The target was a bacterial DinB-like domain-containing protein.

Target sequence: MSTRNATPEIKLLLALLDEAYDHPAWHGPNLRGALRGLSGEQAVWRPAPGRNSIWQIALHCAYWKYAVYRRLSGEGTRGSFPRKPSNWPALPARCGAASWKGDLALLDEQHRRLREGVAAFPAERLGRPLGKSTAVRLIYGIAAHDLYHAGQVRLLIKLSGGKRKGKRS

Starting binder sequence: MKTAEEILDILEEADTQYENDSPESMAKIFEMLRENGFSELTEEDFEDIYDLIAYFKKYIEENK

A model of the two together, with the target as the first chain:
């Protein structure tokens, strides 16, 4: 079994994935850091009807890490993501602390699998067509996706703090 | 009547935008499949557009 950590391109992509999710970065926030310490109650809160909660965003990010992993692995097997529907999975029937911890664990697991897939990905295939995209575009795109949603999570935390203080009126 | 190859191209184009991987988009895709001779395929058997892409790639390969 060979190691895949030698190429500069793969190292760069792994650094992007790491920093966007759970490693320190010069720009500050990353997705997992933004989620650290949140309760299920904070995560389920919605700023308005039809707007996404932090919990929905966490599941959405977990789904897309899974979806990118499938495309990189080239598996033609039936999908196996444990939440439905695709893209924006529904929240669990009971939105308690245990469910929130379980869904954070799901997100962490999907990130781990994706990272392993990128680390093992043949560098010479990064630029080759993958459907109507490329592997490299999917990989740096999913890292950017984490940062995009980390910003939303941070904003929602701020909005929910103001909302909670005003809720007694 | 669309061929399997035409269906695959439609699916791959939809897959370029992740918002097309939604329940609404999937429902429209399955309507198209039923209209084009693939009524045996159901949403229960396919998680997302990528499952359908994999199915049609295999179908095309096995039939030519």
């Amino acid at each position: 079994m060979s190691t895949r950590n030698a190429t500069p391109e793969i190292k760069l992509l792994l650094a992007l994935l790491d920093e966007a999710y759970d490693h320190p970065a010069w720009h500050g926030p990353n997705l997992r850091g933004a989620l650290r310490g949140l309760s299920g109650e904070q995560a389920v809160w919605r700023p308005a009807p039809g707007r996404n909660s932090i919990w929905q965003i966490a599941l959405h990010c977990a789904y897309w890490k899974y979806a990118v992993y499938r495309r990189l692995s080239g598996e033609g097997t039936r999908g196996s993501f444990p939440r439905k529907p695709s893209n924006w999975p529904a929240l669990p029937a009971r939105c308690g602390a245990a469910s929130w911890k379980g869904d954070l664990a799901l997100l962490d697991e999907q990130h781990r699998r994706l990272r392993e897939g990128v680390a093992a990905f043949p560098a010479e295939r990064l630029g080759r067509p993958l459907g109507k995209s490329t592997a490299v575009r999917l990989i740096y795109g999913i890292a950017a996706h984490d940062l995009y949603h980390a910003g939303q999570v941070r904003l929602l935390i701020k909005l929910s703090g103001g909302k909670r203080k005003g809720k007694r009126s | 009547m669309k061929t399997a190859e035409e269906i695959l191209d439609i699916l791959e184009e939809a897959d370029t935008q992740y918002e097309n991987d939604s329940p609404e988009s999937m429902a429209k895709i399955f309507e198209m499949l039923r209209e084009n001779g693939f009524s045996e395929l159901t949403e229960e058997d396919f998680e997302d557009i990528y499952d359908l892409i994999a199915y049609f790639k295999k179908y095309i390969e096995e039939n030519k």

All structures and outcomes described here were computed, and none was verified by measurement.

The first design, Y50E, was predicted to bind more weakly than the starting sequence. Tyr50, in the binder's third helix, had rested against the target's Arg70 and Arg71, whereas the glutamate variant could not be placed reliably. An aromatic ring offers arginine a broad surface to lie on, and an opposite charge was apparently no substitute.

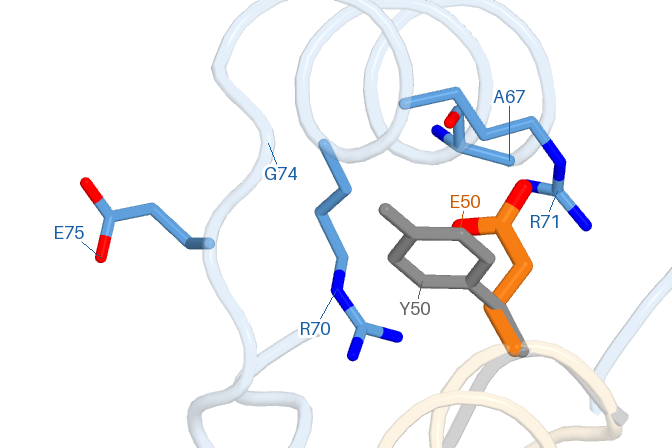
Y50E overlaid on the earlier pose, with the old side chain in gray, the new one in orange and target residues, including Arg70 and Arg71, in blue. Each close-up shows one of several predicted models, with close polar atoms joined by dashes; the text follows the consensus of the predictions, so the two can differ.

Y18V was computed to be roughly neutral, and the starting design remained the parent sequence. In the loop after the binder's first helix, Tyr18 had touched the target's His60 and Trp64, while valine reached only Trp64. This suggested that the tyrosine ring added little here.

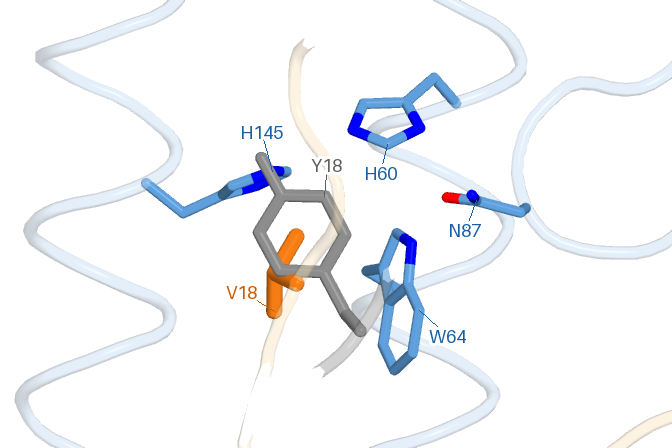
Y18V beside target residues His60, Trp64, Asn87 and His145.

For D51W the predicted effect was negative. Asp51, in the binder's third helix, had formed a salt bridge with the target's Arg70, lain against Arg78 and hydrogen-bonded to the backbone of Gly79. No dependable binding mode emerged with tryptophan, probably because a bulky, neutral ring could not reproduce those polar interactions.

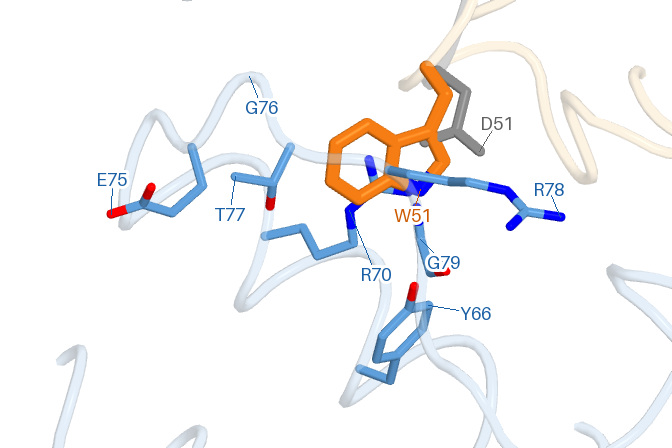
D51W superimposed on the earlier pose, near target residues Arg70, Arg78 and Gly79.

The replacement E13Y gave a predicted loss. Glu13, on the binder's first helix, had paired with the target's Lys132. Tyrosine removed the charge needed for that salt bridge, which may explain why the arrangement of the complex became uncertain.

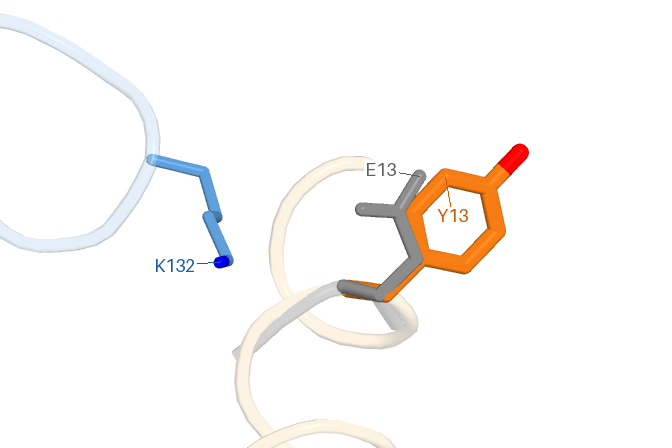
E13Y next to the target's Lys132.

A54L was predicted to stabilize the complex and was taken into the parent sequence. Both alanine and leucine, on the binder's third helix, contacted the target's Gly76. Glycine leaves its backbone accessible, and the larger leucine plausibly covered it more fully. Elsewhere, the binder's Glu47 acquired a hydrogen bond to the backbone of the target's Ser80, so part of the benefit may have been indirect.

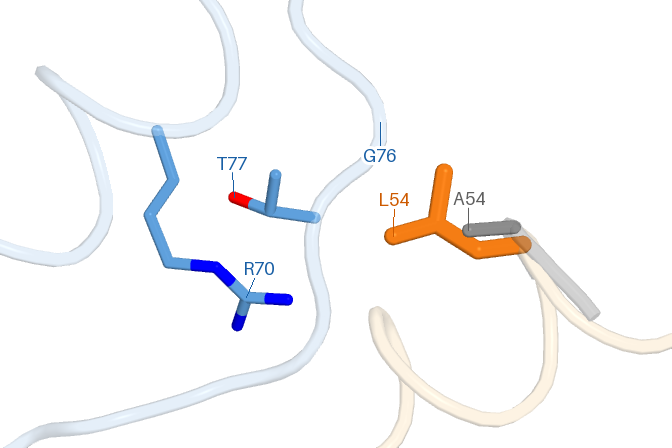
A54L with target residues Arg70, Gly76 and Thr77.

Made in this new parent, Y50D was computed to be strongly unfavorable. It removed the ring that had lain against the target's Arg70 and Arg71, and left no trustworthy model of the complex. As with glutamate, a carboxylate seemed unable to make up for the lost packing.

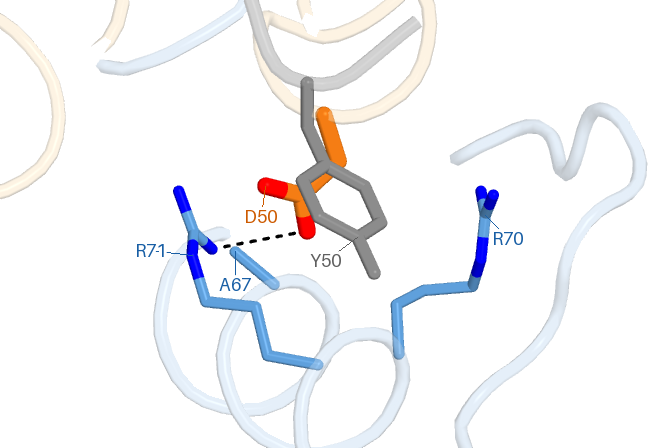
Y50D near target residues Ala67, Arg70 and Arg71.

The Y18M design was predicted to bind more tightly, and it became the parent sequence. Methionine kept the contact with the target's Trp64 and exchanged the one with His60 for one with His145. Its flexible, sulfur-containing chain suits aromatic neighbors and may have settled among these rings more easily than rigid tyrosine or short valine.

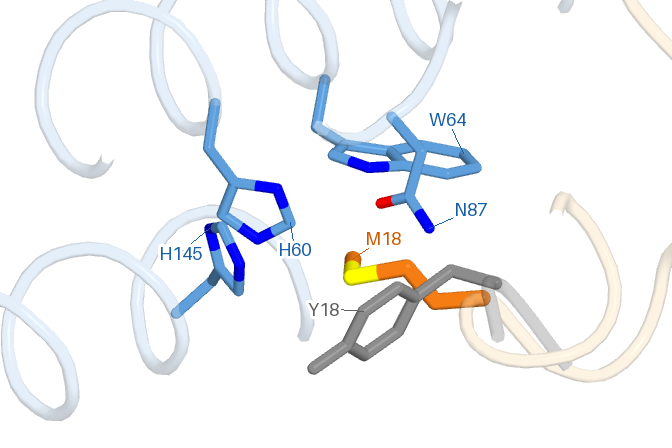
Y18M among target residues His60, Trp64 and His145.

D21H brought a predicted gain and was carried forward with A54L and Y18M. In the same binder loop as Met18, Asp21 had hydrogen-bonded to the target's Tyr63 and Ser86. Histidine gave up those bonds but retained the packing against Trp64 and Asn87, along with a bond from its own backbone to Asn87. The contacts did not account for the gain, although a largely neutral ring may be easier to bury beside tryptophan than a carboxylate.

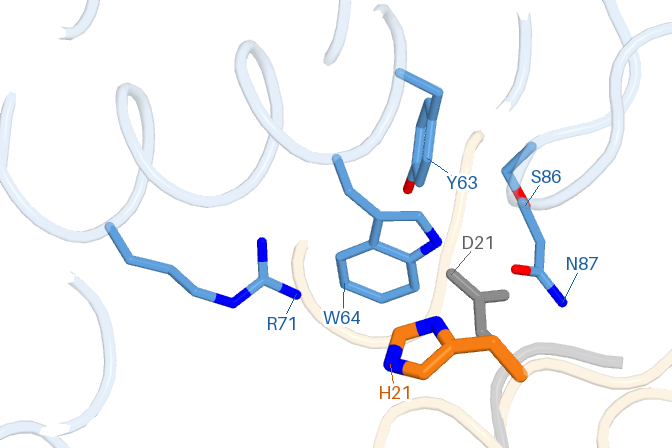
D21H with target residues Tyr63, Trp64, Ser86 and Asn87.

D48E was predicted to destabilize the complex severely. Asp48, in the loop leading into the binder's third helix, had made a hydrogen bond to the target's Tyr63 and a salt bridge to Arg70. Glutamate preserved the charge, yet the design could not be positioned with confidence, suggesting that the site depended on aspartate's shorter reach.

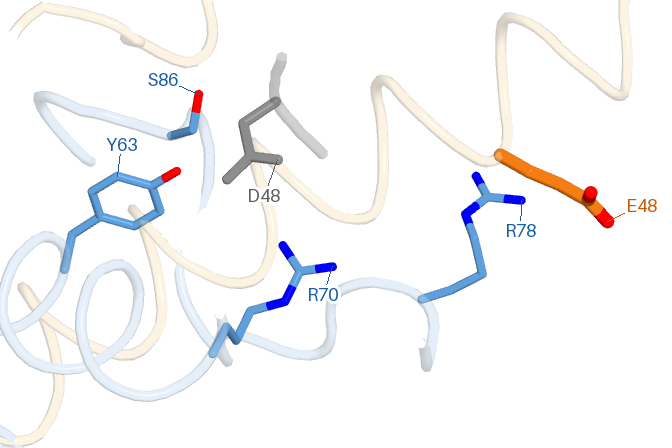
D48E laid over the earlier pose, with target residues Tyr63, Arg70, Arg78 and Ser86.

The predicted effect of D15E was negative. On the binder's first helix, glutamate maintained the salt bridge that Asp15 had made with the target's Arg71 and also packed against that residue. These contacts offered no clear cause for the loss, though a longer chain may cost more to hold still.

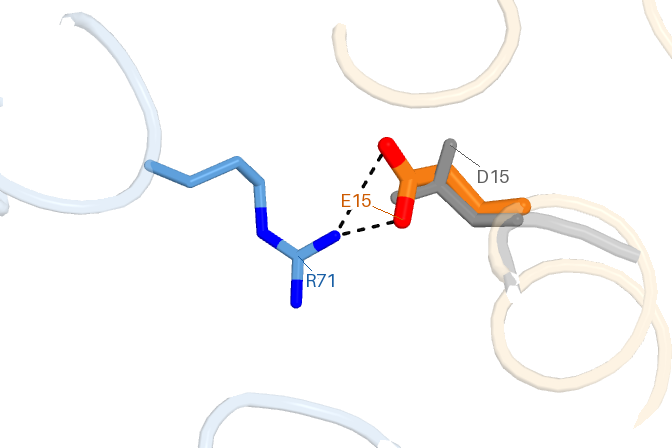
D15E beside the target's Arg71.

With E47I, the binder was expected to bind more weakly. Its loop residue Glu47 had formed a salt bridge with the target's Arg70 and hydrogen bonds to Tyr66 and the backbone of Ser80 and Phe81. Isoleucine kept only the packing against Gly79 and a bond from its own backbone to Ser86. The loss probably reflected a polar network that a hydrocarbon side chain could not join.

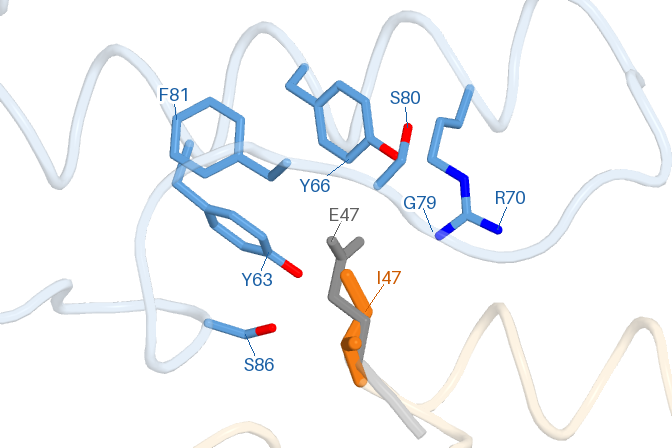
E47I among target residues Tyr66, Arg70, Gly79, Ser80, Phe81 and Ser86.

A large predicted loss followed from D45E. The binder's loop residue Asp45 had bonded to the target's Arg78 through its own backbone, which glutamate could in principle also do. The variant nevertheless had no reliable bound arrangement. Aspartate may have helped to shape the loop, but the contact itself left the result unexplained.

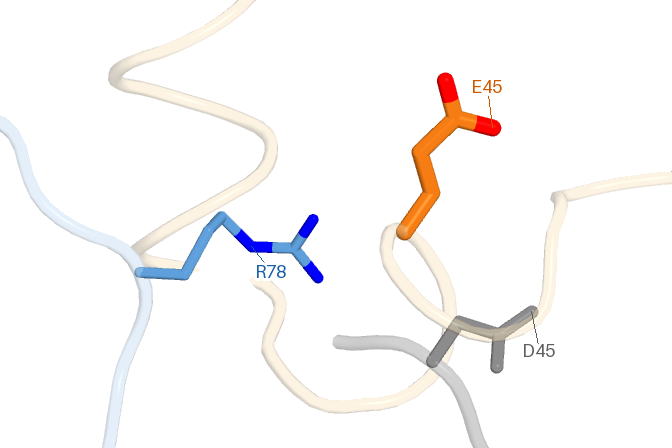
D45E overlaid on the earlier pose beside the target's Arg78.

D15L was computed to be unfavorable. Leucine lay against the target's Arg71 and bonded to it through the binder backbone, but the salt bridge of Asp15 was gone. The bridge between the binder's Glu47 and the target's Arg70 also disappeared. The added packing apparently did not repay the lost charge pairing.

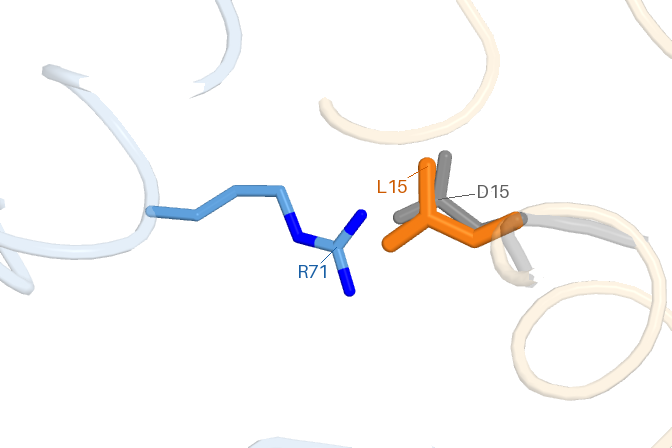
D15L next to the target's Arg71.

The replacement M18F was predicted to weaken binding. Phenylalanine touched the same target residues as methionine, Trp64 and His145, so the partners alone did not distinguish them. Together with the tyrosine result, this pointed to a better fit for a pliable chain than for a rigid ring.

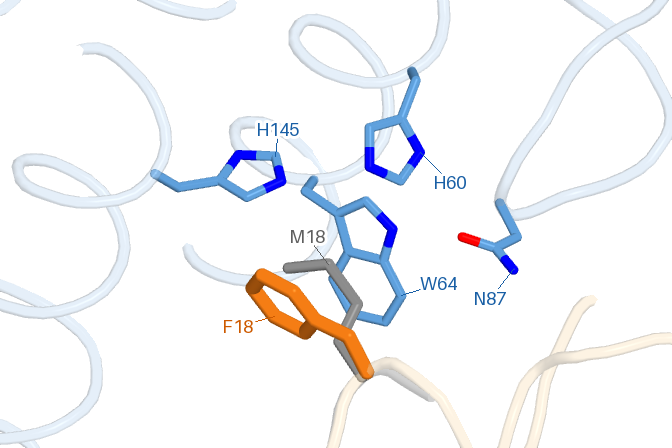
M18F with target residues His60, Trp64, Asn87 and His145.

Y50D, repeated in the parent sequence that now held Met18 and His21, had a strongly negative predicted effect. This time the complex could be modelled, and aspartate formed a salt bridge with the target's Arg71 in place of the tyrosine's packing. Other contacts appeared, including a bridge from the binder's Asp45 to the target's Arg78, but the binder's Glu47 lost its hold on the target's Tyr66 and Arg70. The ring may therefore have helped keep its neighbors aligned.

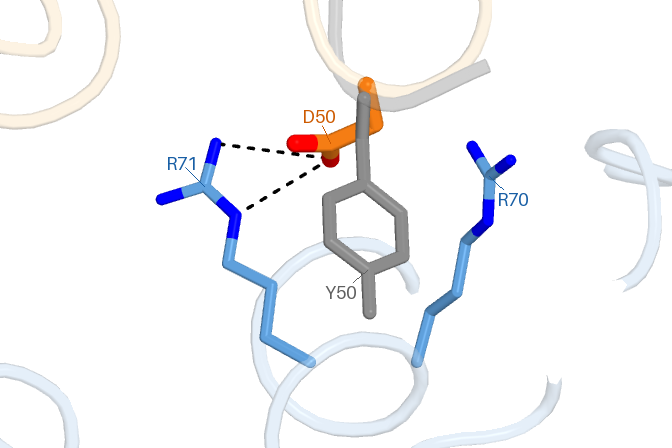
Y50D beside target residues Arg70 and Arg71.

The M18G design was predicted to bind far more weakly. Where methionine had nestled against the target's Trp64 and His145, glycine only grazed Trp64 and Asn87. The binder's Glu47 also lost its bond to the target's Ser80 backbone. Removing the side chain probably left the aromatic patch uncovered and may have loosened the loop.

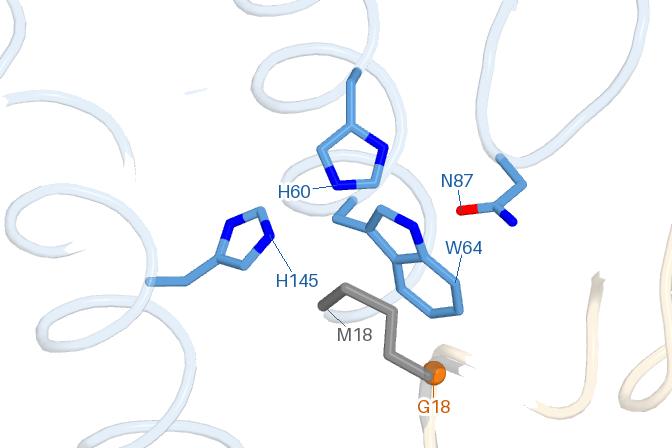
M18G near target residues Trp64, Asn87 and His145.

D51Q was computed to be highly unfavorable. In the parent sequence, Asp51 had bridged to the target's Arg70 and Arg78 while bonding to the Gly79 backbone. Glutamine can form hydrogen bonds but is longer and uncharged, and it yielded no convincing placement. As with tryptophan, the result suggested a need for a compact acid between the arginines.

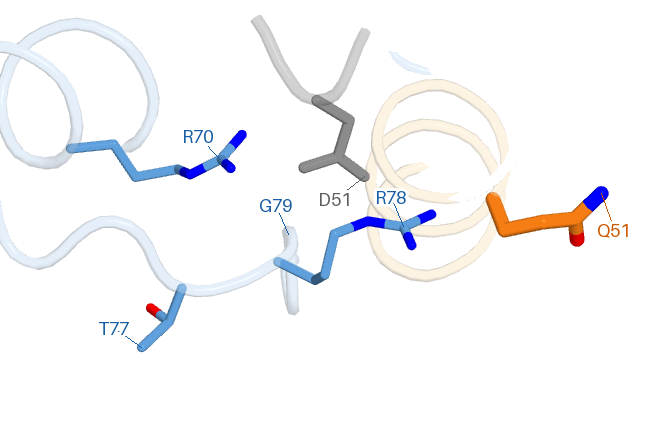
D51Q superimposed on the earlier pose, with target residues Arg70, Thr77, Arg78 and Gly79.

S22A produced a predicted loss. At this binder loop position, serine and alanine each made only glancing contact with the target's Asn87. Farther away, the binder's Phe46 no longer rested on the target's Arg78, and its Glu47 lost the bond to the target's Ser80 backbone. Serine may have supported the binder's conformation, since its direct contact explained little.

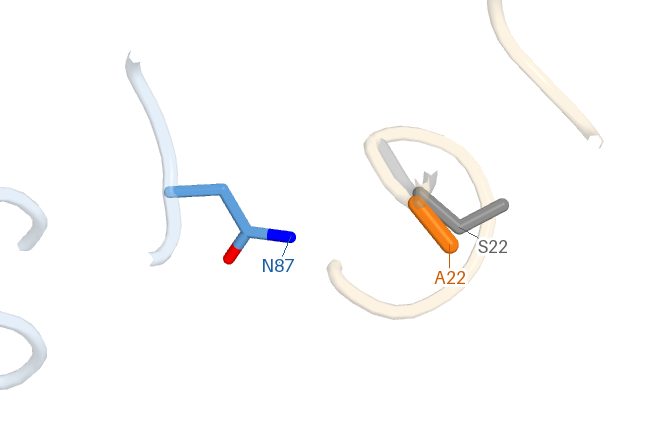
S22A beside the target's Asn87.

The best design overall was A54L+Y18M+D21H, which was predicted to bind much more tightly than the start and had a confidently modelled interface.

Final binder sequence: MKTAEEILDILEEADTQMENHSPESMAKIFEMLRENGFSELTEEDFEDIYDLILYFKKYIEENK

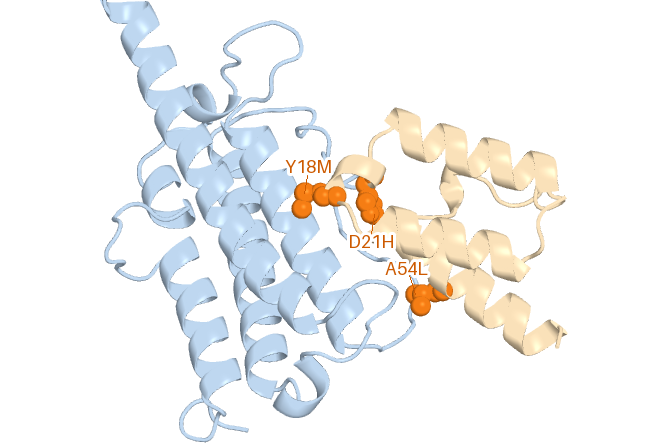
The whole final complex, with the target in pale blue, the binder in pale orange and the side chains changed by A54L+Y18M+D21H as orange spheres.

Taken together, the predictions favored a binder that met the target's basic residues with acids of suitable length. The binder's Glu47, Asp48 and Asp51 converged on the target's Arg70 and added hydrogen bonds to Tyr63, Tyr66 and the backbone from Gly79 to Phe81, with Asp51 also engaging Arg78. On the binder's first helix, Asp15 paired with the target's Arg71, and Asp9 and Glu13 with the target's Lys132.

Around these charges, the predictions favored well-fitted packing from the binder: tyrosine at position 50 against the target's Arg70 and Arg71, flexible methionine at 18 against Trp64 and His145, histidine at 21 beside Trp64 and Asn87, and leucine at 54 over Gly76. They also preferred serine to alanine at 22. They disfavored neutral replacements for the acids at 13, 15, 47 and 51, an acid at 50, and glycine or an aromatic ring in place of Met18. Even lengthening aspartate to glutamate carried a predicted cost at position 15, and a large one at 45 and 48.